Interviewer: The minibinder covers a stretch of helices, loops and an exposed strand edge on a short-chain dehydrogenase/reductase (SDR) from Bacillota.

The target is: MNRYLPILEVTEEDYDKQFNLNAKGTFFACQQAMKHMQEKGRIINFSTSVVGQMFPTYSVYAGTKGAVEQFTRQLAKEFAVKGITVNAVAPGPVNTELFLEGKTEVQIEGLKKSAALGRIGEPEDIANVIEFLVSEQSGWITGQTIRVNGGFI

The starting binder is: MPPIIVNIDDESIEEKTKKIAPYLKPGILIIVPKDFEGSEELIEAIAEALSNDPSIKEVIIITPK

The two are predicted to dock like this:
């Protein structure tokens, strides 16, 4: 699956595969939660900070994550009758081997400068937000997409 | 406490998401997409963060293929 392609290079197969995995997969996992999850549960979906940004070649990928964000908003109303919160996290750049693969020192420094906090994120930066969102203390937050990106946008 | 990971590929999504049903009763669903660059490192960080909170008992993480 080629995720980042110019519009003329996007095949129907690549388009469908991204929508199936990101949008349809999220929606039907939530449907199973409506059937089987106990009251006062927590659903955390994954978007991306790219939805709030404009990058060439990201049209299909960002589109699927836009659907995830809208599912999060709308399904939060339905899940509220069971006291279940539905939120999404939208990570910015994160320090992982796969993300950094093939990037130059100049590109990495550019990413650091694009964040208001002057660094790229760590996996723990995202995980700590998720820990809060699954806790009882977060029970008044629902239907939200939380950008966890150090002020990247 | 390792998370329960259910892999869902891009075919028959509705039927394959039914595989998560036995694990949903504890009440936490975290959908980590396989296409996130570094999803394995993120899943490890989530598991570590949640293991530090004794009030959190079970986590279900789904990674679409």
């Amino acid at each position: 699956m080629n995720r980042y392609l110019p519009i003329l290079e996007v095949t129907e197969e690549d388009y469908d595969k991204q929508f199936n995995l990101n949008a349809k997969g999220t929606f039907f996992a939530c449907q199973q939660a409506m059937k089987h999850m106990q009251e006062k549960g927590r659903i955390i979906n994954f978007s991306t900070s790219v939805v709030g940004q404009m990058f060439p070649t990201y049209s299909v990928y960002a589109g699927t994550k836009g659907a995830v964000e809208q599912f999060t908003r709308q399904l939060a109303k339905e899940f509220a009758v069971k006291g279940i919160t539905v939120n999404a996290v939208a990570p910015g750049p994160v320090n992982t081997e796969l993300f950094l693969e093939g990037k130059t020192e100049v590109q990495i420094e550019g990413l650091k400068k694009s964040a208001a906090l002057g660094r790229i994120g760590e996996p723990e930066d995202i995980a700590n937000v998720i820990e809060f969102l699954v806790s009882e203390q977060s029970g008044w937050i629902t239907g939200q997409t939380i950008r966890v990106n150090g002020g990247f946008i | 406490m390792p998370p329960i990971i259910v892999n869902i590929d891009d075919e028959s999504i509705e039927e394959k998401t039914k595989k998560i049903a036995p694990y949903l009763k504890p009440g936490i669903l975290i959908i980590v997409p396989k296409d996130f660059e570094g999803s394995e490192e993120l899943i490890e960080a989530i598991a570590e963060a949640l293991s530090n909170d004794p009030s959190i008992k079970e986590v279900i993480i789904i990674t679409p293929k």

How do they meet?

Designer: The binder's second strand pairs with the target's at R42 and I44. Its first helix lies along target F28, Q32 and H36, and its second covers target P123 to E131. All structures and binding outcomes here are computed rather than measured, and may be mistaken. Each mutant alters the template, the best binder so far, and the contact partners I name are the target's.

Interviewer: Take G27→Y, L29→I and L50→I. G27 and L29 make strand-pairing bonds, L29 also touches A29 and I43, and L50 meets E131. What happens?

Designer: The ranking is about level, so the template stays. Y27 reaches K40 and G41, I29 turns toward A33 and M37, and I50 loses steady contact. Gains and losses may cancel.

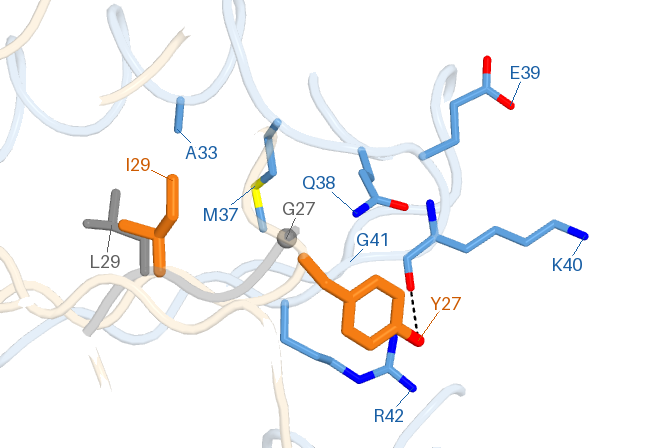
L29→I and G27→Y near target A33, M37, K40 and R42, with old side chains gray, new ones orange and target residues blue. These views use one predicted model apiece and draw its polar contacts as dashes; only those that persist from model to model count as bonds in the text.

Interviewer: And P64→L, where the third strand rests on L21?

Designer: It ranks higher and becomes the template. Leucine keeps L21 and reaches G25, probably covering helix surface that glycine leaves open.

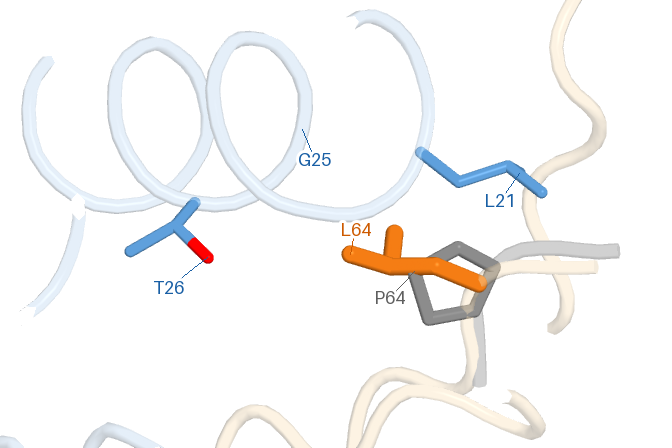
P64→L beside target L21, G25 and T26.

Interviewer: What about E14→L, K18→L, E40→V and K65→I? E14 touches F28, K18 touches Q32, E40 has no steady partner, and binder K65 grazes L21.

Designer: This mutant comes out far behind. The prediction cannot place it reliably, so no contacts explain the drop.

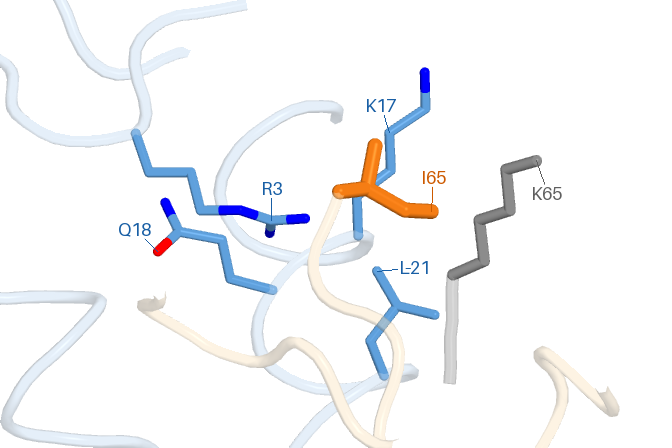
K65→I laid onto the earlier pose, near target R3, K17 and L21.

Interviewer: Consider T17→V, P33→S and A49→T. In the first helix T17 meets F28 and A29, strand residue P33 meets F46, and in the second helix A49 brushes A127 and E131.

Designer: Predicted affinity is higher, and all three carry forward. V17 keeps F28, S33 hydrogen-bonds to target N22 and K65, and T49 sits more firmly against its partners. Binder I31 adds a backbone bond to F46, so removing proline may extend the strand pairing, though no mutation is isolated.

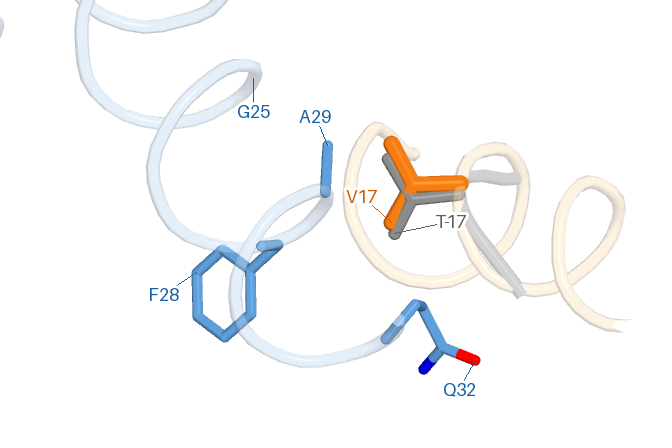
T17→V beside target F28, A29 and Q32.

Interviewer: How does I31→Y fare? This isoleucine faces T26 and A29 from the paired strand.

Designer: It ranks far lower. Tyrosine reaches G25 and the backbone of L21, but the pairing with F46 disappears, as does binder S33's bond to target K65. The ring probably takes too much room for the strand to seat.

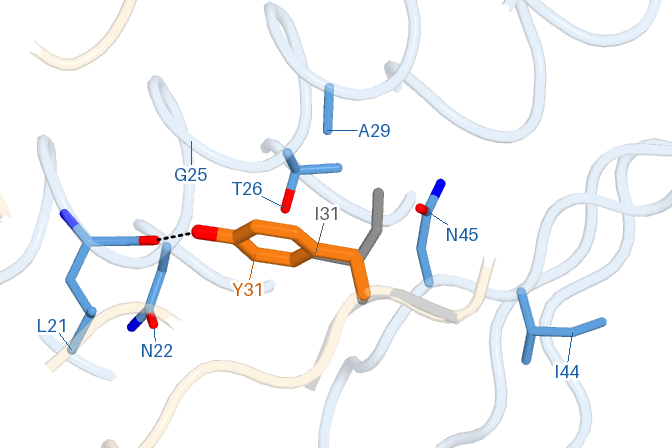
I31→Y among target L21, G25, T26 and A29.

Interviewer: Then E14→D, P26→G, F36→E and K65→R? E14 touches F28, P26's backbone bonds to Q38, F36 skims R3, and binder K65 skims L21.

Designer: The set comes out ahead in the prediction and becomes the template. D14 keeps F28, G26 loosens from Q38, E36 meets Y4, and R65 remains peripheral. Binder K34 gains a backbone bond to R3, so that loop may sit better, but the credit cannot be divided.

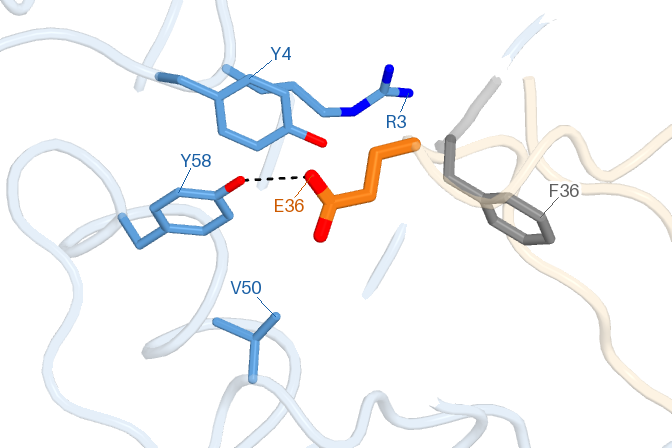
F36→E near target R3, Y4 and Y58.

Interviewer: What of A21→I, G27→A, E37→L and L64→V? A21 meets H36, G27 pairs with R42, loop residue E37 hovers near P91 and F99, and L64 covers L21 and G25.

Designer: Predicted affinity is much lower. I21 adds Q32, A27 keeps the pairing and L37 rests on F99, but V64 misses G25. Binder I13 and K18 also lose contacts, suggesting a disturbed first helix.

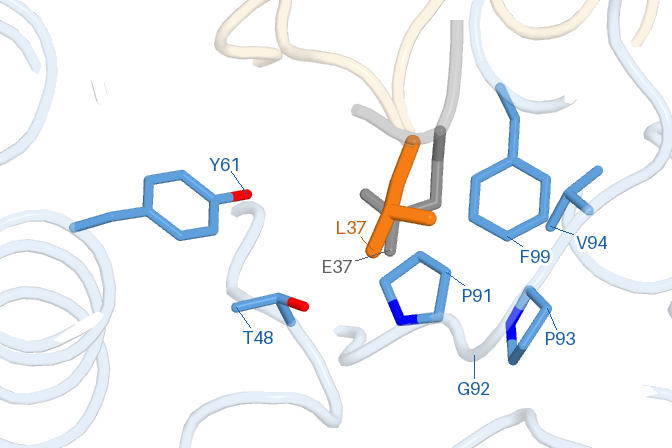
E37→L near target P91, V94 and F99.

Interviewer: Take D9→G, L24→H and D35→N. D9 grazes L21, L24 nestles among Q32, A33, H36 and M37, and D35 bonds to Y61 and forms a salt bridge with target K65.

Designer: That falls far behind the template. G9 has no steady partner and H24 loses H36. N35 hydrogen-bonds to target S47 and K65 but lacks the charge for a salt bridge. Either that or polar histidine in leucine's place could be costly.

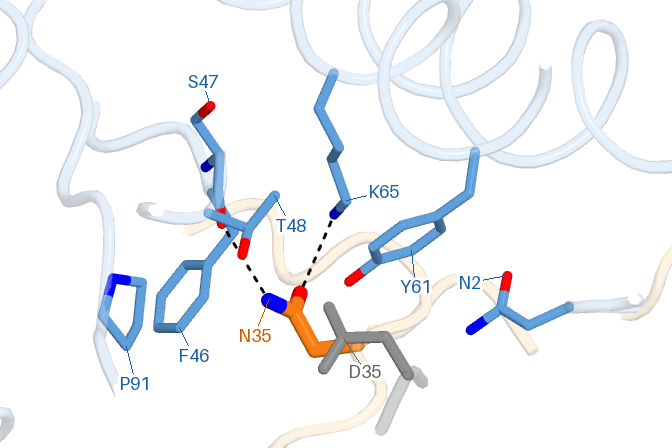
D35→N beside target S47, Y61 and K65.

Interviewer: And L42→H, where the second helix meets F46, P123 and I126?

Designer: The mutant ranks far lower. Histidine holds no steady contact, and the binder shifts position. This greasy patch probably suits a polar ring poorly.

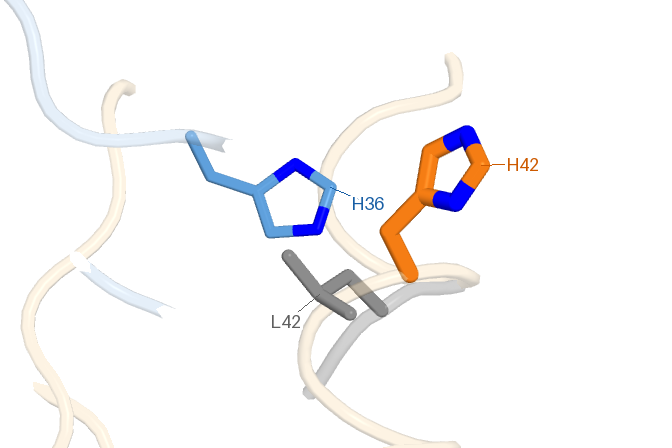
L42→H with target H36, the old binder laid onto the new pose.

Interviewer: How about I13→V, K25→P and K34→I? I13 touches L21, K24 and G25, K25 brushes H36 and Q38, and K34's backbone bonds to R3.

Designer: Predicted affinity is essentially unchanged. V13 meets N20 instead, while P25 and I34 keep the old contacts, which apparently need no lysine side chain.

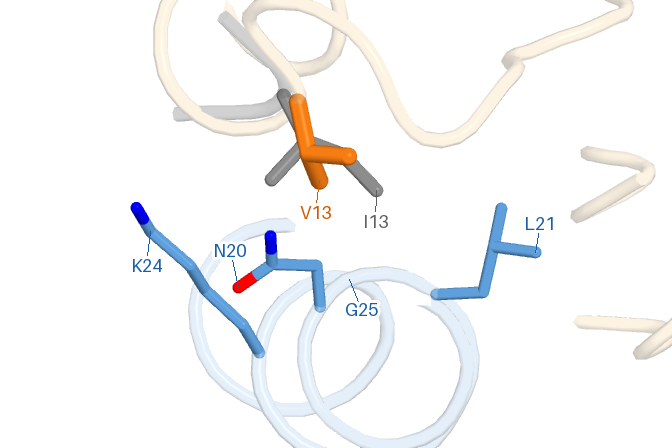
I13→V beside target N20, L21 and K24.

Interviewer: Along the paired strand, consider L29→K, V32→F and S33→D. L29 touches I43, V32 touches F46, and S33 bonds to target N22 and K65.

Designer: They come out far behind. F32 keeps F46 and D33 forms a salt bridge with target K65, but K29 leans on M37 and loses its backbone bond to I44. Burying charge along this strand may be the problem.

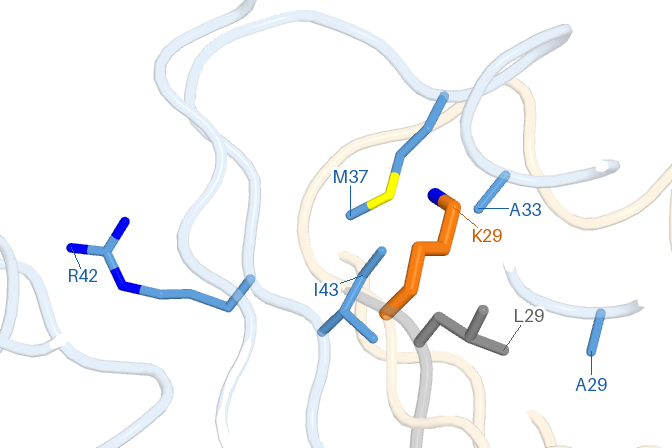
L29→K among target A33, M37, R42 and I43.

Interviewer: What happens with G27→Y, E37→L and R65→F? G27 pairs with R42, E37 lies loosely near P91 and F99, and R65 grazes L21.

Designer: It ranks lower. Y27 adds Q38, L37 settles against P91, V94 and F99, and F65 stays peripheral. Binder L24 loses A33, but the contacts offer no clear explanation.

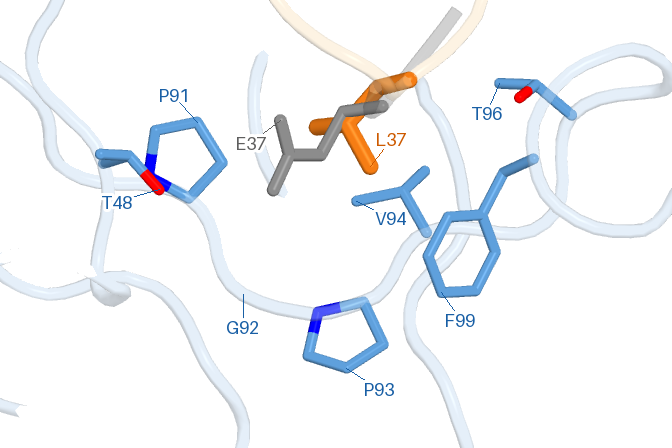
E37→L beside target P91, V94, T96 and F99.

Interviewer: And K18→D, A21→R, L29→Q and E36→W? The old residues touch Q32, H36, I43 and Y4, respectively.

Designer: Predicted affinity is lower. D18 and W36 make only glancing contact, and R21 keeps H36. Q29 preserves the pairing but trades I43 for A29. Looser packing may be responsible.

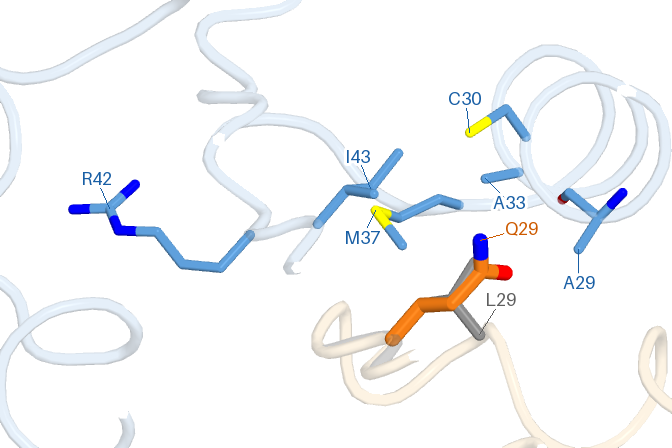
L29→Q among target A29, R42 and I43.

Interviewer: Does D14→K, next to F28, matter?

Designer: It ranks about the same, and the template stays. Lysine also touches F28, so charge seems unimportant here.

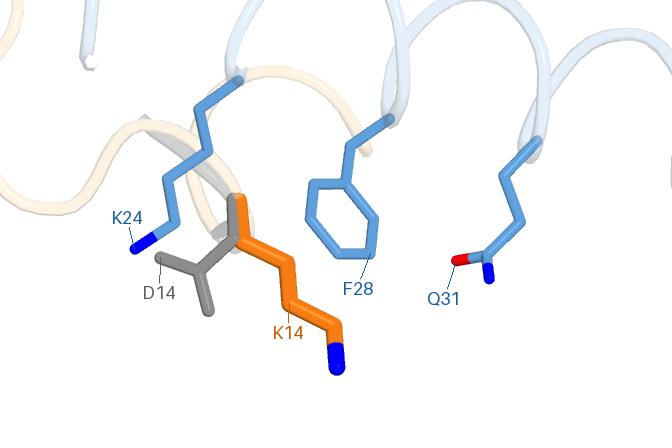
D14→K beside target K24, F28 and Q31.

Interviewer: Take D14→M, E37→R, E41→L and L42→V. D14 meets F28, E37 skims F99 and its surroundings, E41 engages T96 and E97, and L42 covers F46, P123 and I126.

Designer: The prediction is roughly a tie, so nothing carries forward. M14 adds K24, R37 forms a salt bridge with E101, L41 keeps T96, and V42 keeps P123 and I126. Unlike histidine, valine probably preserves enough hydrophobic packing, though the other mutations could be compensating.

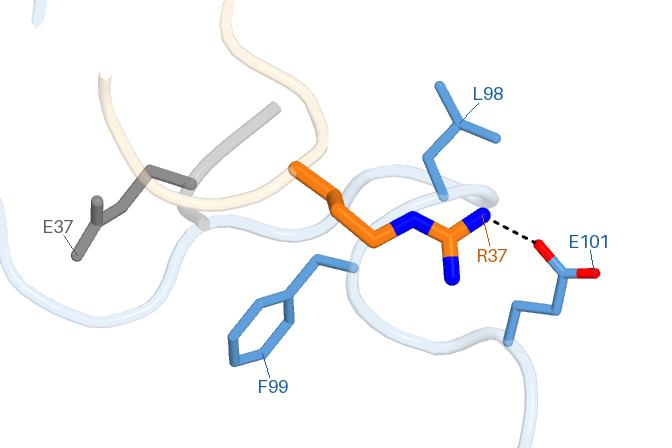
E37→R near target L98, F99 and E101, the old binder laid onto the new pose.

Interviewer: What about S33→M, E41→L, A45→E and L64→R? S33 bonds to target N22 and K65, E41 engages T96 and E97, A45 meets P123, and L64 covers L21 and G25.

Designer: This ranks much lower. M33 reaches G25 but gives up N22, and L41 keeps only T96. E45 lands near target E124 and R64 near target R3, so repulsion between like charges probably contributes.

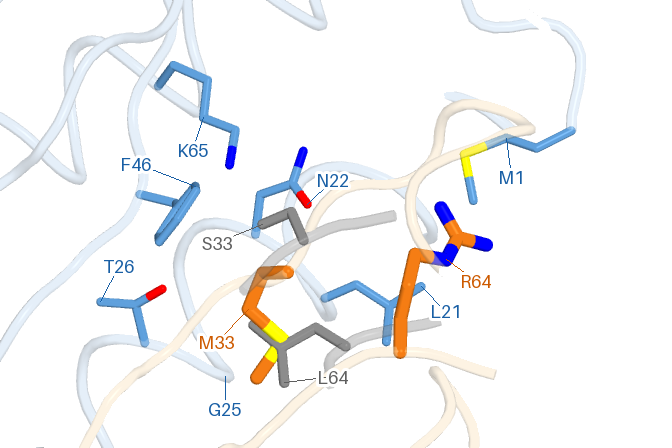
S33→M and L64→R near target L21, N22, G25 and K65.

Interviewer: Which design leads overall?

Designer: The template carrying E14→D, T17→V, P26→G, P33→S, F36→E, A49→T, P64→L and K65→R, which ranks far higher than the start and has a confidently predicted interface.

Its sequence is: MPPIIVNIDDESIDEKVKKIAPYLKGGILIIVSKDEEGSEELIEAIAETLSNDPSIKEVIIITLR

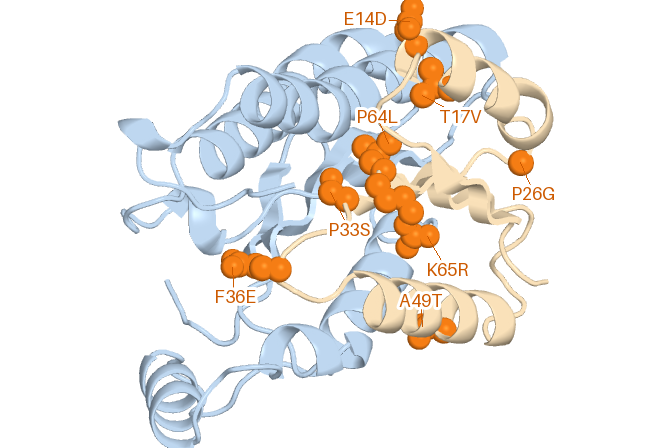
The whole final complex, target pale blue and binder pale orange, with side chains that differ from the start as orange spheres.

Interviewer: So what does this target want?

Designer: The predictions favor a binder strand paired with target R42, I44 and F46, flanked by aliphatic side chains. On the binder, that means isoleucine rather than tyrosine at 31, leucine or perhaps valine at 42, and leucine at 64, the positions where single mutations speak most clearly. Combined mutants also suggest leucine at 24, leucine or isoleucine at 29, and serine at 33 with aspartate at 35 to engage target K65. Binder position 14 appears tolerant. The predictions disfavor crowding the strand, putting polar groups on hydrophobic patches, and adding like charges beside target R3 or E124, even when a mutation brings new contacts.